Sequence edits to a nanobody modelled against a muconolactone isomerase domain-containing protein

The target was a bacterial muconolactone isomerase domain-containing protein. Its site was largely helical, with neighbouring strand and loop residues, and mixed hydrophobic with charged side chains.

Target sequence: MQRETHAQSANPPTPTTKILAIGTLNPGVDPAAARAILPIEVRETVKLYLDGKIDQWYSLQGRPGVAFILNVTDAAAAHAMLEKLPLGQAHLMSFELTPLAPLNPLR

Starting sequence of the binder, a 117-residue nanobody: QLQLVESGGGLVQAGGSMRLSCAASGSFDIVLDGWHRQAPGKQRELVAAIFEDRTRYDDSVKGRFTISRDNTKNTVYLQMNSLKVEDTAVYYCARQDLEGFSSAEYWGQGTQVTVSS

Structure prediction before any mutation:
């Protein structure tokens, strides 16, 4: 087969550098039950942010939920960390995790 | 209504020190306070944040800057030591009210810090 003519074709895969975590309330959850836990949830989430585990955090627009950009790069560890939060322990919230790498404009 | 009023900026020589203050006029149960800065032509970046007894610092200021909070005066401080020319920026205090899934974010007017060589 013909040789590669361009150095870009040999670039290694970009490693995971962040994990996107989208958190939403589980189906059928009583909003009052979630609301009762939420003050504790917020305090524990702020601790993760200040400890450098959460890099960025957002509310979802147009629907209830949160989005975190995590500095933890192992998906199993990230999931375990988030499941220790009070809403996860109460089985009221679930997170969907997506590993991310930097988007290089010439890759 | 919440207002954040910054003070303490100005001109300082490299190696010097400066303390910024941010007085808040309202109160909330769960707040995350912080200082951000914006140098000319750059995006605003977090400098330091404080919640209760926990703090976080940008790597570029760690060991030189200290964020603290006086709850009796509802005031947040940024002590800046060993200042460098690259610390020159407009500094903003910010408070995030963390009730519920939504948060309200409040910003001060900004105070200029200029570090001369």
């Amino acid at each position: 087969m013909q040789r590669e003519t361009h150095a870009q074709s040999a670039n290694p895969p970009t490693p995971t550098t962040k994990i996107l975590a989208i958190g939403t309330l589980n189906p059928g959850v009583d909003p009052a039950a979630a609301r009762a836990i939420l003050p504790i949830e917020v305090r524990e989430t702020v601790k993760l942010y200040l400890d450098g585990k959460i890099d960025q955090w957002y509310s979802l627009q147009g629907r209830p939920g949160v989005a975190f950009i995590l500095n933890v790069t192992d998906a199993a560890a990230a999931h375990a960390m988030l499941e220790k939060l009070p809403l996860g322990q109460a089985h009221l919230m679930s997170f969907e995790l997506t590993p991310l790498a930097p988007l290089n404009p010439l890759r | 209504q919440l207002q954040l009023v910054e003070s303490g900026g100005g001109l300082v020589q490299a190696g010097g020190s400066m303390r910024l203050s941010c007085a808040a006029s309202g109160s909330f149960d769960i707040v995350l306070d912080g200082w951000h800065r914006q140098a000319p032509g750059k995006q605003r970046e977090l400098v330091a944040a404080i919640f209760e007894d926990r703090t976080r610092y940008d790597d570029s200021v760690k060991g030189r800057f200290t964020i603290s909070r006086d709850n009796t005066k509802n005031t947040v401080y940024l002590q800046m030591n060993s200042l460098k020319v690259e610390d020159t920026a407009v500094y903003y205090c910010a408070r995030q009210d963390l009730e519920g899934f939504s948060s309200a974010e409040y910003w001060g007017q900004g105070t200029q810090v200029t570090v001369s060589s």

Residues were numbered sequentially along each chain, without an antibody numbering scheme. All structures and effects on binding came from computational prediction, not laboratory measurement. Each round edited the template, the best design up to that point.

1. Isoleucine 30 to arginine, leucine 32 to phenylalanine and leucine 98 to tyrosine gave a variant that seemed, in prediction, to bind far less strongly than the template. Leu32 had rested against target Tyr49, Leu50 and Trp57, and Leu98 against target Val42 and Val46, while Ile30 grazed target Val42 and Arg43. The variant could not be placed reliably, so crowding and charge repulsion remained only possible explanations.

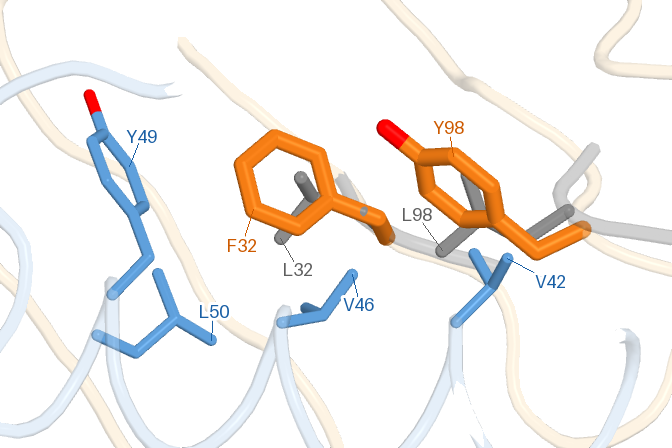
Leucine 32 to phenylalanine and leucine 98 to tyrosine (old side chains gray, new orange) beside target Val42, Val46, Tyr49 and Leu50 (blue), with the old binder superimposed on the new pose. Each close-up shows one of several predicted models, with close polar atoms joined by dashes; the description keeps to bonds found in a majority of the models.

2. Next to the template, the variant with arginine 56 to histidine, glycine 100 to alanine and serine 103 to phenylalanine was predicted to bind far worse. Arg56 had hydrogen-bonded to the target backbone at Tyr49 and Ile54 and formed a salt bridge with target Asp55, whereas the other two residues made little contact. A shorter, mostly neutral histidine probably could not substitute, although no dependable pose emerged.

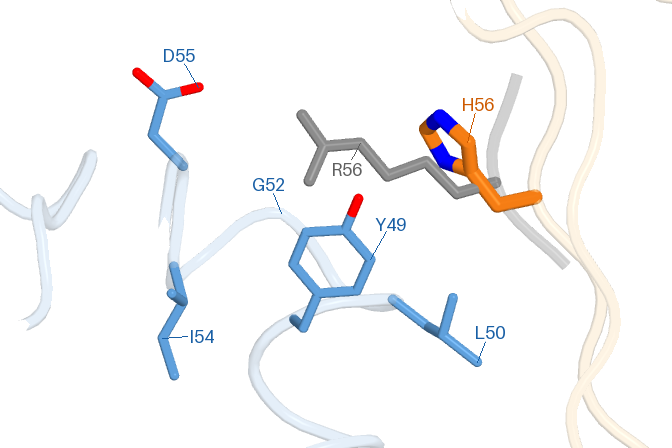
Arginine 56 to histidine, with target Tyr49, Leu50, Ile54 and Asp55.

3. For alanine 49 to phenylalanine, glutamate 52 to tyrosine, arginine 54 to glutamate and phenylalanine 101 to isoleucine, predicted affinity fell relative to the template. Glu52 and Arg54 had paired with target Arg43 and Asp51, respectively, and Phe101 had sat among target Leu38, Val66, Leu87 and Met93. Disturbing either the charge pairs or this hydrophobic cluster could have mattered, but the new arrangement was uncertain.

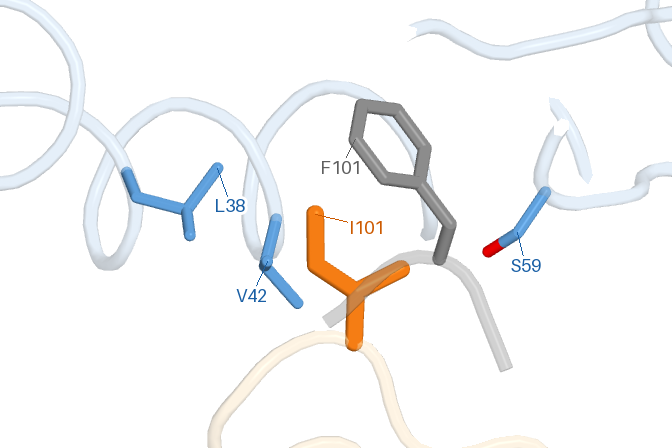
Phenylalanine 101 to isoleucine near target Leu38, Val42 and Ser59, with the old binder superimposed on the new pose.

4. After serine 103 to glycine, the binder was expected to hold the target about as tightly as the template did. Neither residue at this CDR3 position made lasting contact, suggesting that the hydroxyl contributed little. The template was retained.

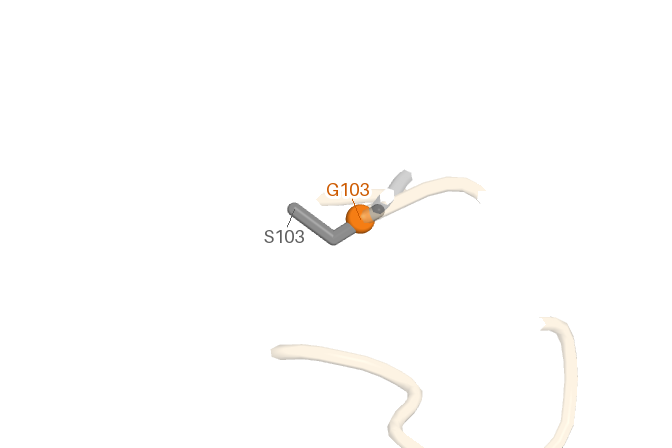
Serine 103 to glycine, with no target residue near enough to draw.

5. Leucine 32 to phenylalanine, glutamate 52 to tryptophan, threonine 55 to valine and arginine 56 to isoleucine appeared to make modelled binding far weaker than the template's. Hydrophobic residues replaced the charged partners of target Arg43 and Asp55, and an isoleucine side chain could not supply the hydrogen bonds of binder Arg56. These losses were plausible causes, though the complex was too uncertain to inspect.

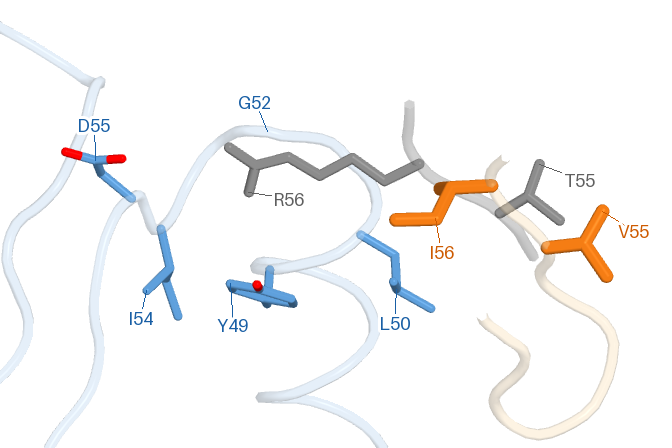
Arginine 56 to isoleucine and threonine 55 to valine, with target Tyr49, Leu50, Ile54 and Asp55.

6. Next to the template, the variant with glutamate 52 to aspartate, arginine 54 to tyrosine and serine 102 to arginine was predicted to bind about equally well. Asp52 preserved the salt bridge to target Arg43. Tyr54 lay against target Lys47, removing a close pair of positive charges but also the bridge to target Asp51, so the effects may have cancelled. Arg102 found no stable partner, and the edits were not kept.

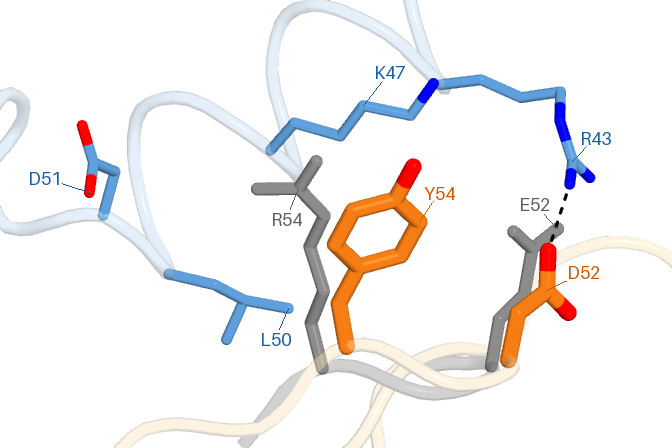
Arginine 54 to tyrosine and glutamate 52 to aspartate, with target Arg43, Lys47, Leu50 and Asp51.

7. For glycine 100 to tyrosine, computed affinity fell relative to the template. Gly100 had only brushed target Leu38 and Val42, and the variant had no trustworthy placement. This part of CDR3 may have lacked room for a ring or needed glycine's backbone flexibility.

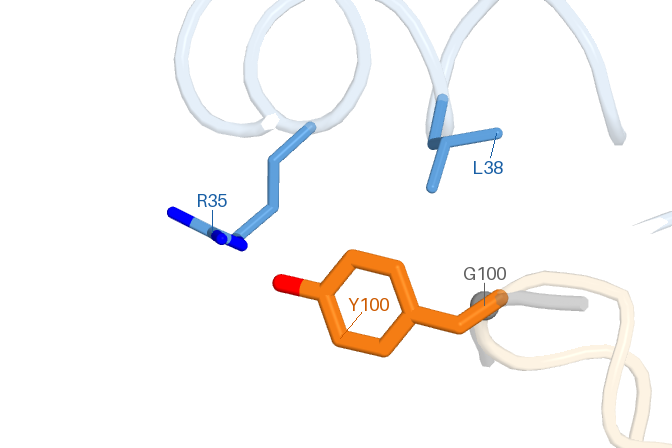
Glycine 100 to tyrosine, with target Arg35 and Leu38.

8. After isoleucine 30 to valine, phenylalanine 51 to leucine and arginine 54 to tyrosine, the binder was predicted to hold on more tightly than the template did. Val30 met target Arg43, Leu51 kept contact with target Val46, and Tyr54 lay across target Lys47, Leu50 and Asp51. Binder Glu52 gained a salt bridge to Lys47, perhaps helped by removal of the nearby positive charge, although Phe101 lost its backbone hydrogen bond to target Ser59. This variant became the template.

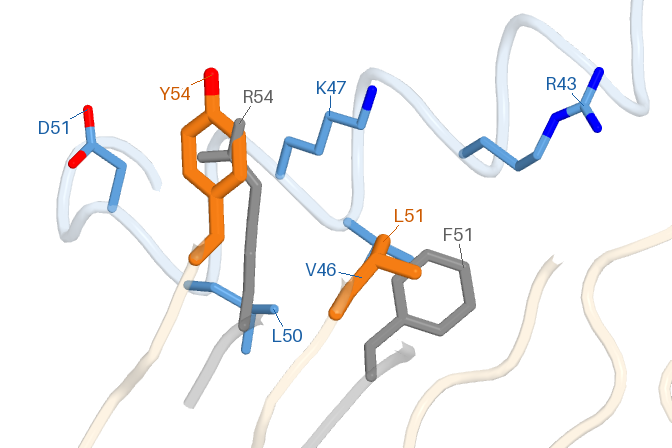
Arginine 54 to tyrosine and phenylalanine 51 to leucine, with target Arg43, Val46, Lys47, Leu50 and Asp51.

9. Glutamate 52 to aspartate, tyrosine 54 to threonine, aspartate 97 to valine and leucine 98 to phenylalanine gave a variant that seemed, as modelled, to bind more strongly than the template. Asp52 bridged both target Arg43 and Lys47, and binder Asp29 gained a salt bridge and backbone hydrogen bond to Arg43. Where Leu98 had touched target Val46, Phe98 also reached Val42 and Trp57. Thr54 stayed against target Lys47 and Leu50, and Val97 made no consistent contact. Better charge pairing and broader hydrophobic coverage apparently outweighed the loss of binder Arg56's bonds to target Ile54 and Asp55. All four edits were carried forward.

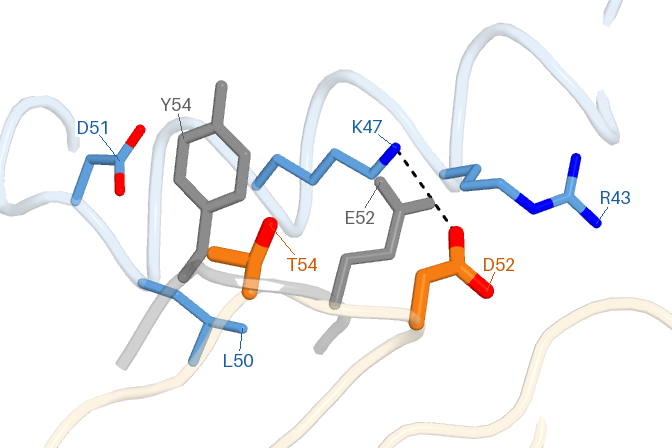
Tyrosine 54 to threonine and glutamate 52 to aspartate, with target Arg43, Lys47, Leu50 and Asp51.

10. Next to the template, the variant with aspartate 29 to glutamate, aspartate 52 to lysine and phenylalanine 101 to tyrosine was predicted to bind far worse. The binder shifted. Glu29 still paired with target Arg43, but Lys52 lost the bridges to target Arg43 and Lys47, as expected of a like charge. Tyr101 merely grazed target Leu38, where phenylalanine had also engaged Glu41, Val42 and Val66.

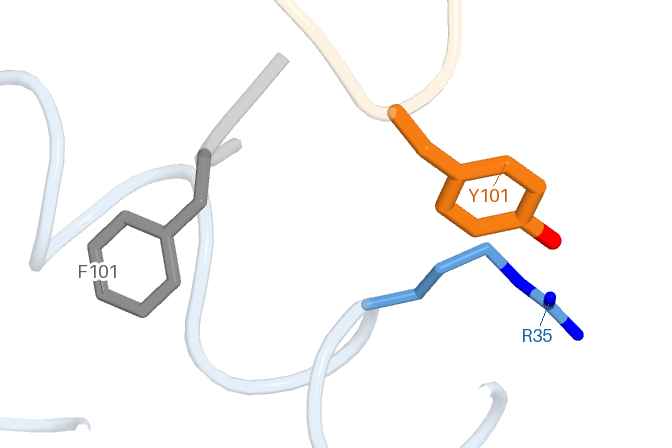
Phenylalanine 101 to tyrosine near target Arg35, with the old binder superimposed on the new pose.

11. For threonine 54 to glutamate, arginine 56 to phenylalanine and phenylalanine 98 to threonine, predicted affinity fell far below the template's. In an altered pose, Phe56 lacked the hydrogen bond to target Tyr49, and the small Thr98 reached target Val42 but neither Val46 nor Trp57. A new salt bridge from Glu54 to target Lys47 apparently could not compensate.

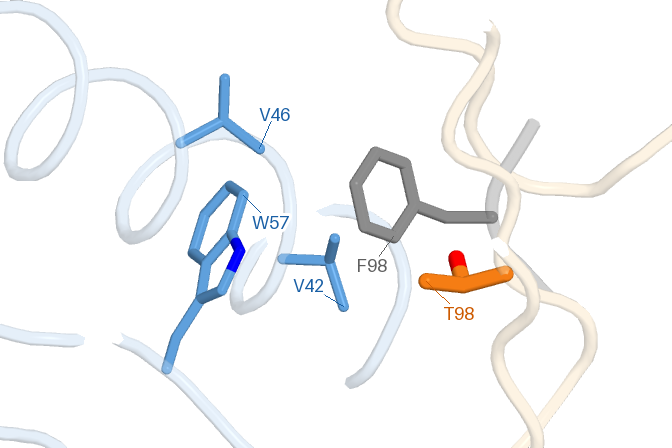
Phenylalanine 98 to threonine, with target Val42, Val46 and Trp57.

12. After alanine 104 to threonine, the binder was computed to hold the target more tightly than the template did. Neither residue touched the target consistently, so direct contacts did not explain the gain. Binder Phe101 newly reached target Leu87, possibly through an adjustment of CDR3. The edit entered the template.

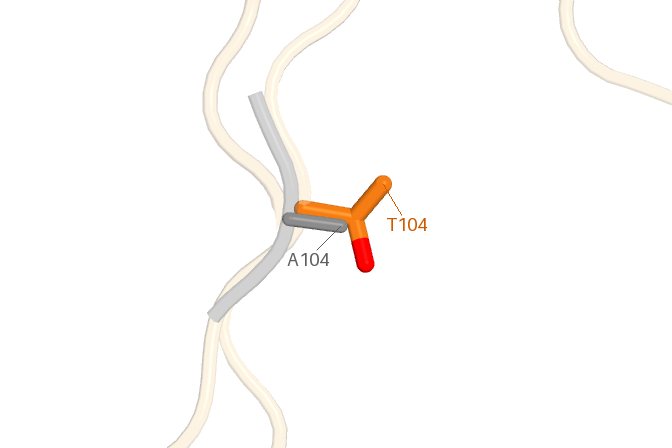
Alanine 104 to threonine, with no target residue near enough to draw.

13. Phenylalanine 28 to threonine, valine 31 to isoleucine and threonine 54 to tyrosine appeared to make predicted binding far weaker than the template's. Neither CDR1 position steadily contacted the target before or after, while Tyr54 kept contact with target Lys47 but not Leu50. Binder Asp29 lost its bonds to target Arg43, and Asp52 its bridge to target Lys47, suggesting indirect damage to charge pairing.

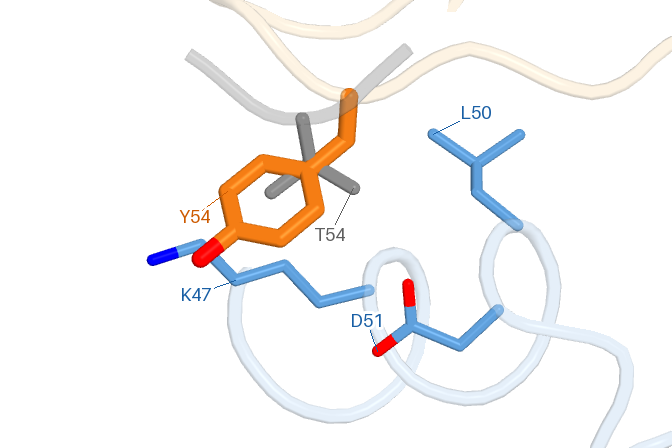
Threonine 54 to tyrosine, with target Lys47, Leu50 and Asp51.

14. Next to the template, the variant with aspartate 29 to tryptophan, valine 30 to aspartate, threonine 54 to glutamate and phenylalanine 98 to leucine was modelled as binding far worse. Trp29 disengaged, and Asp30 took over the bridge to target Arg43 at the expense of valine's contacts with target Pro39 and Val42. Leu98 fell short of target Trp57, and neither binder Asp52 nor Glu54 paired with target Lys47. The placement of acidic groups seemed to matter more than their number.

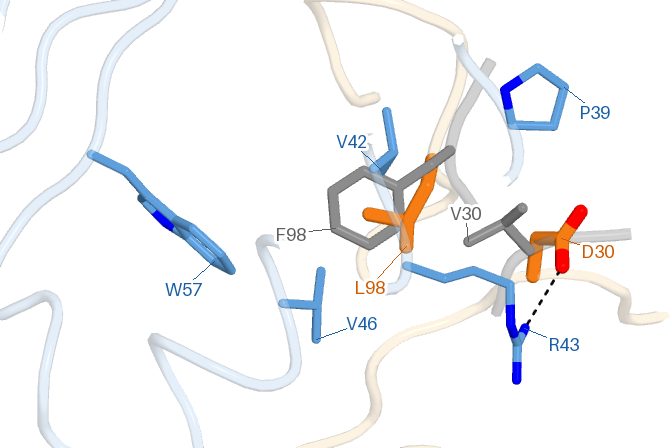
Phenylalanine 98 to leucine and valine 30 to aspartate, with target Pro39, Val42, Arg43, Val46 and Trp57.

15. For phenylalanine 28 to threonine, threonine 54 to tyrosine and glutamate 99 to valine, expected affinity fell relative to the template. Positions 28 and 99 stayed off the interface, and Tyr54 retained contact with target Lys47 and Leu50. Binder Asp29 and Asp52 nevertheless lost the same bonds as in round 13. This implicated the shared Thr28 and Tyr54 without separating them, and Tyr54 had been tolerated in earlier backgrounds.

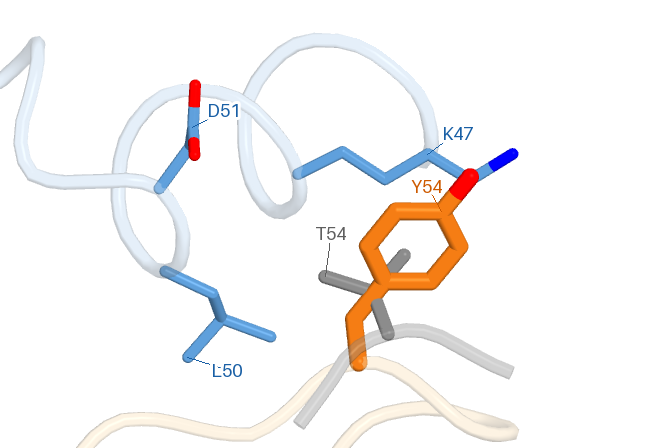
Threonine 54 to tyrosine, beside target Lys47, Leu50 and Asp51.

16. After valine 30 to tryptophan, leucine 32 to serine, phenylalanine 98 to methionine and glycine 100 to proline, the binder was predicted to hold on far more loosely than the template did. Val30, Leu32 and Phe98 had together covered target Pro39, Val42, Val46, Leu50 and Trp57. No reliable complex was obtained, but a poorer hydrophobic fit or a proline-constrained CDR3 could have been responsible.

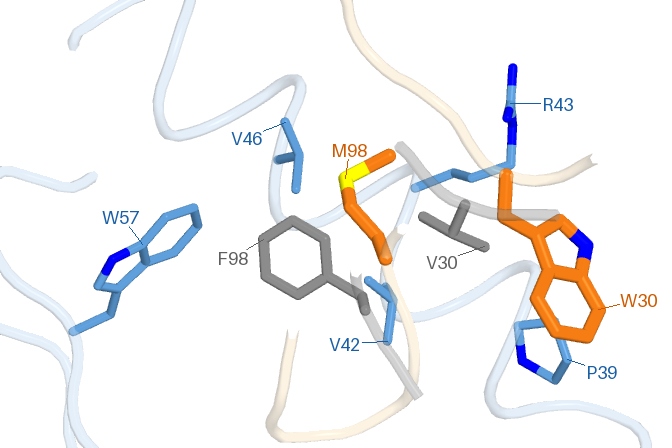
Phenylalanine 98 to methionine and valine 30 to tryptophan, with target Pro39, Val42, Arg43, Val46 and Trp57.

The best design came from round 12 and differed from the start by Val30, Leu51, Asp52, Thr54, Val97, Phe98 and Thr104. It was predicted to bind far better than the starting nanobody, with moderate confidence in its interface.

Final sequence: QLQLVESGGGLVQAGGSMRLSCAASGSFDVVLDGWHRQAPGKQRELVAAILDDTTRYDDSVKGRFTISRDNTKNTVYLQMNSLKVEDTAVYYCARQVFEGFSSTEYWGQGTQVTVSS

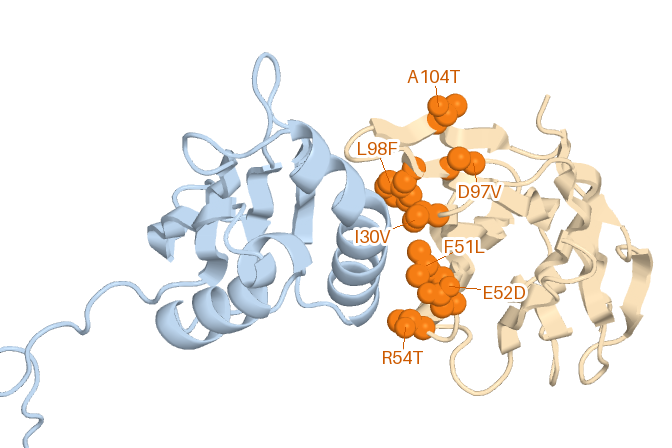
The final complex, with the target pale blue, the binder pale orange and side chains differing from the start as orange spheres.

The predictions favored a binder that covered the target's hydrophobic surface and paired with the basic residues beside it. Aspartates at binder positions 29 and 52 suited target Arg43, with Asp52 also reaching Lys47. Aliphatic side chains at binder positions 30, 32 and 51 and a compact, neutral threonine at 54 lined the target's helical face from Pro39 to Leu50. Phenylalanine at 98 spanned target Val42, Val46 and Trp57, another at 101 met target Leu38, Val66 and Leu87, and arginine at 56 bonded to the target backbone. The predictions disfavored tyrosine at binder position 100 and, on the evidence of combined edits only, loss of the acid at 52, glutamate at 54, threonine at 28, smaller residues at 98, and replacement of Leu32, Arg56 or Phe101.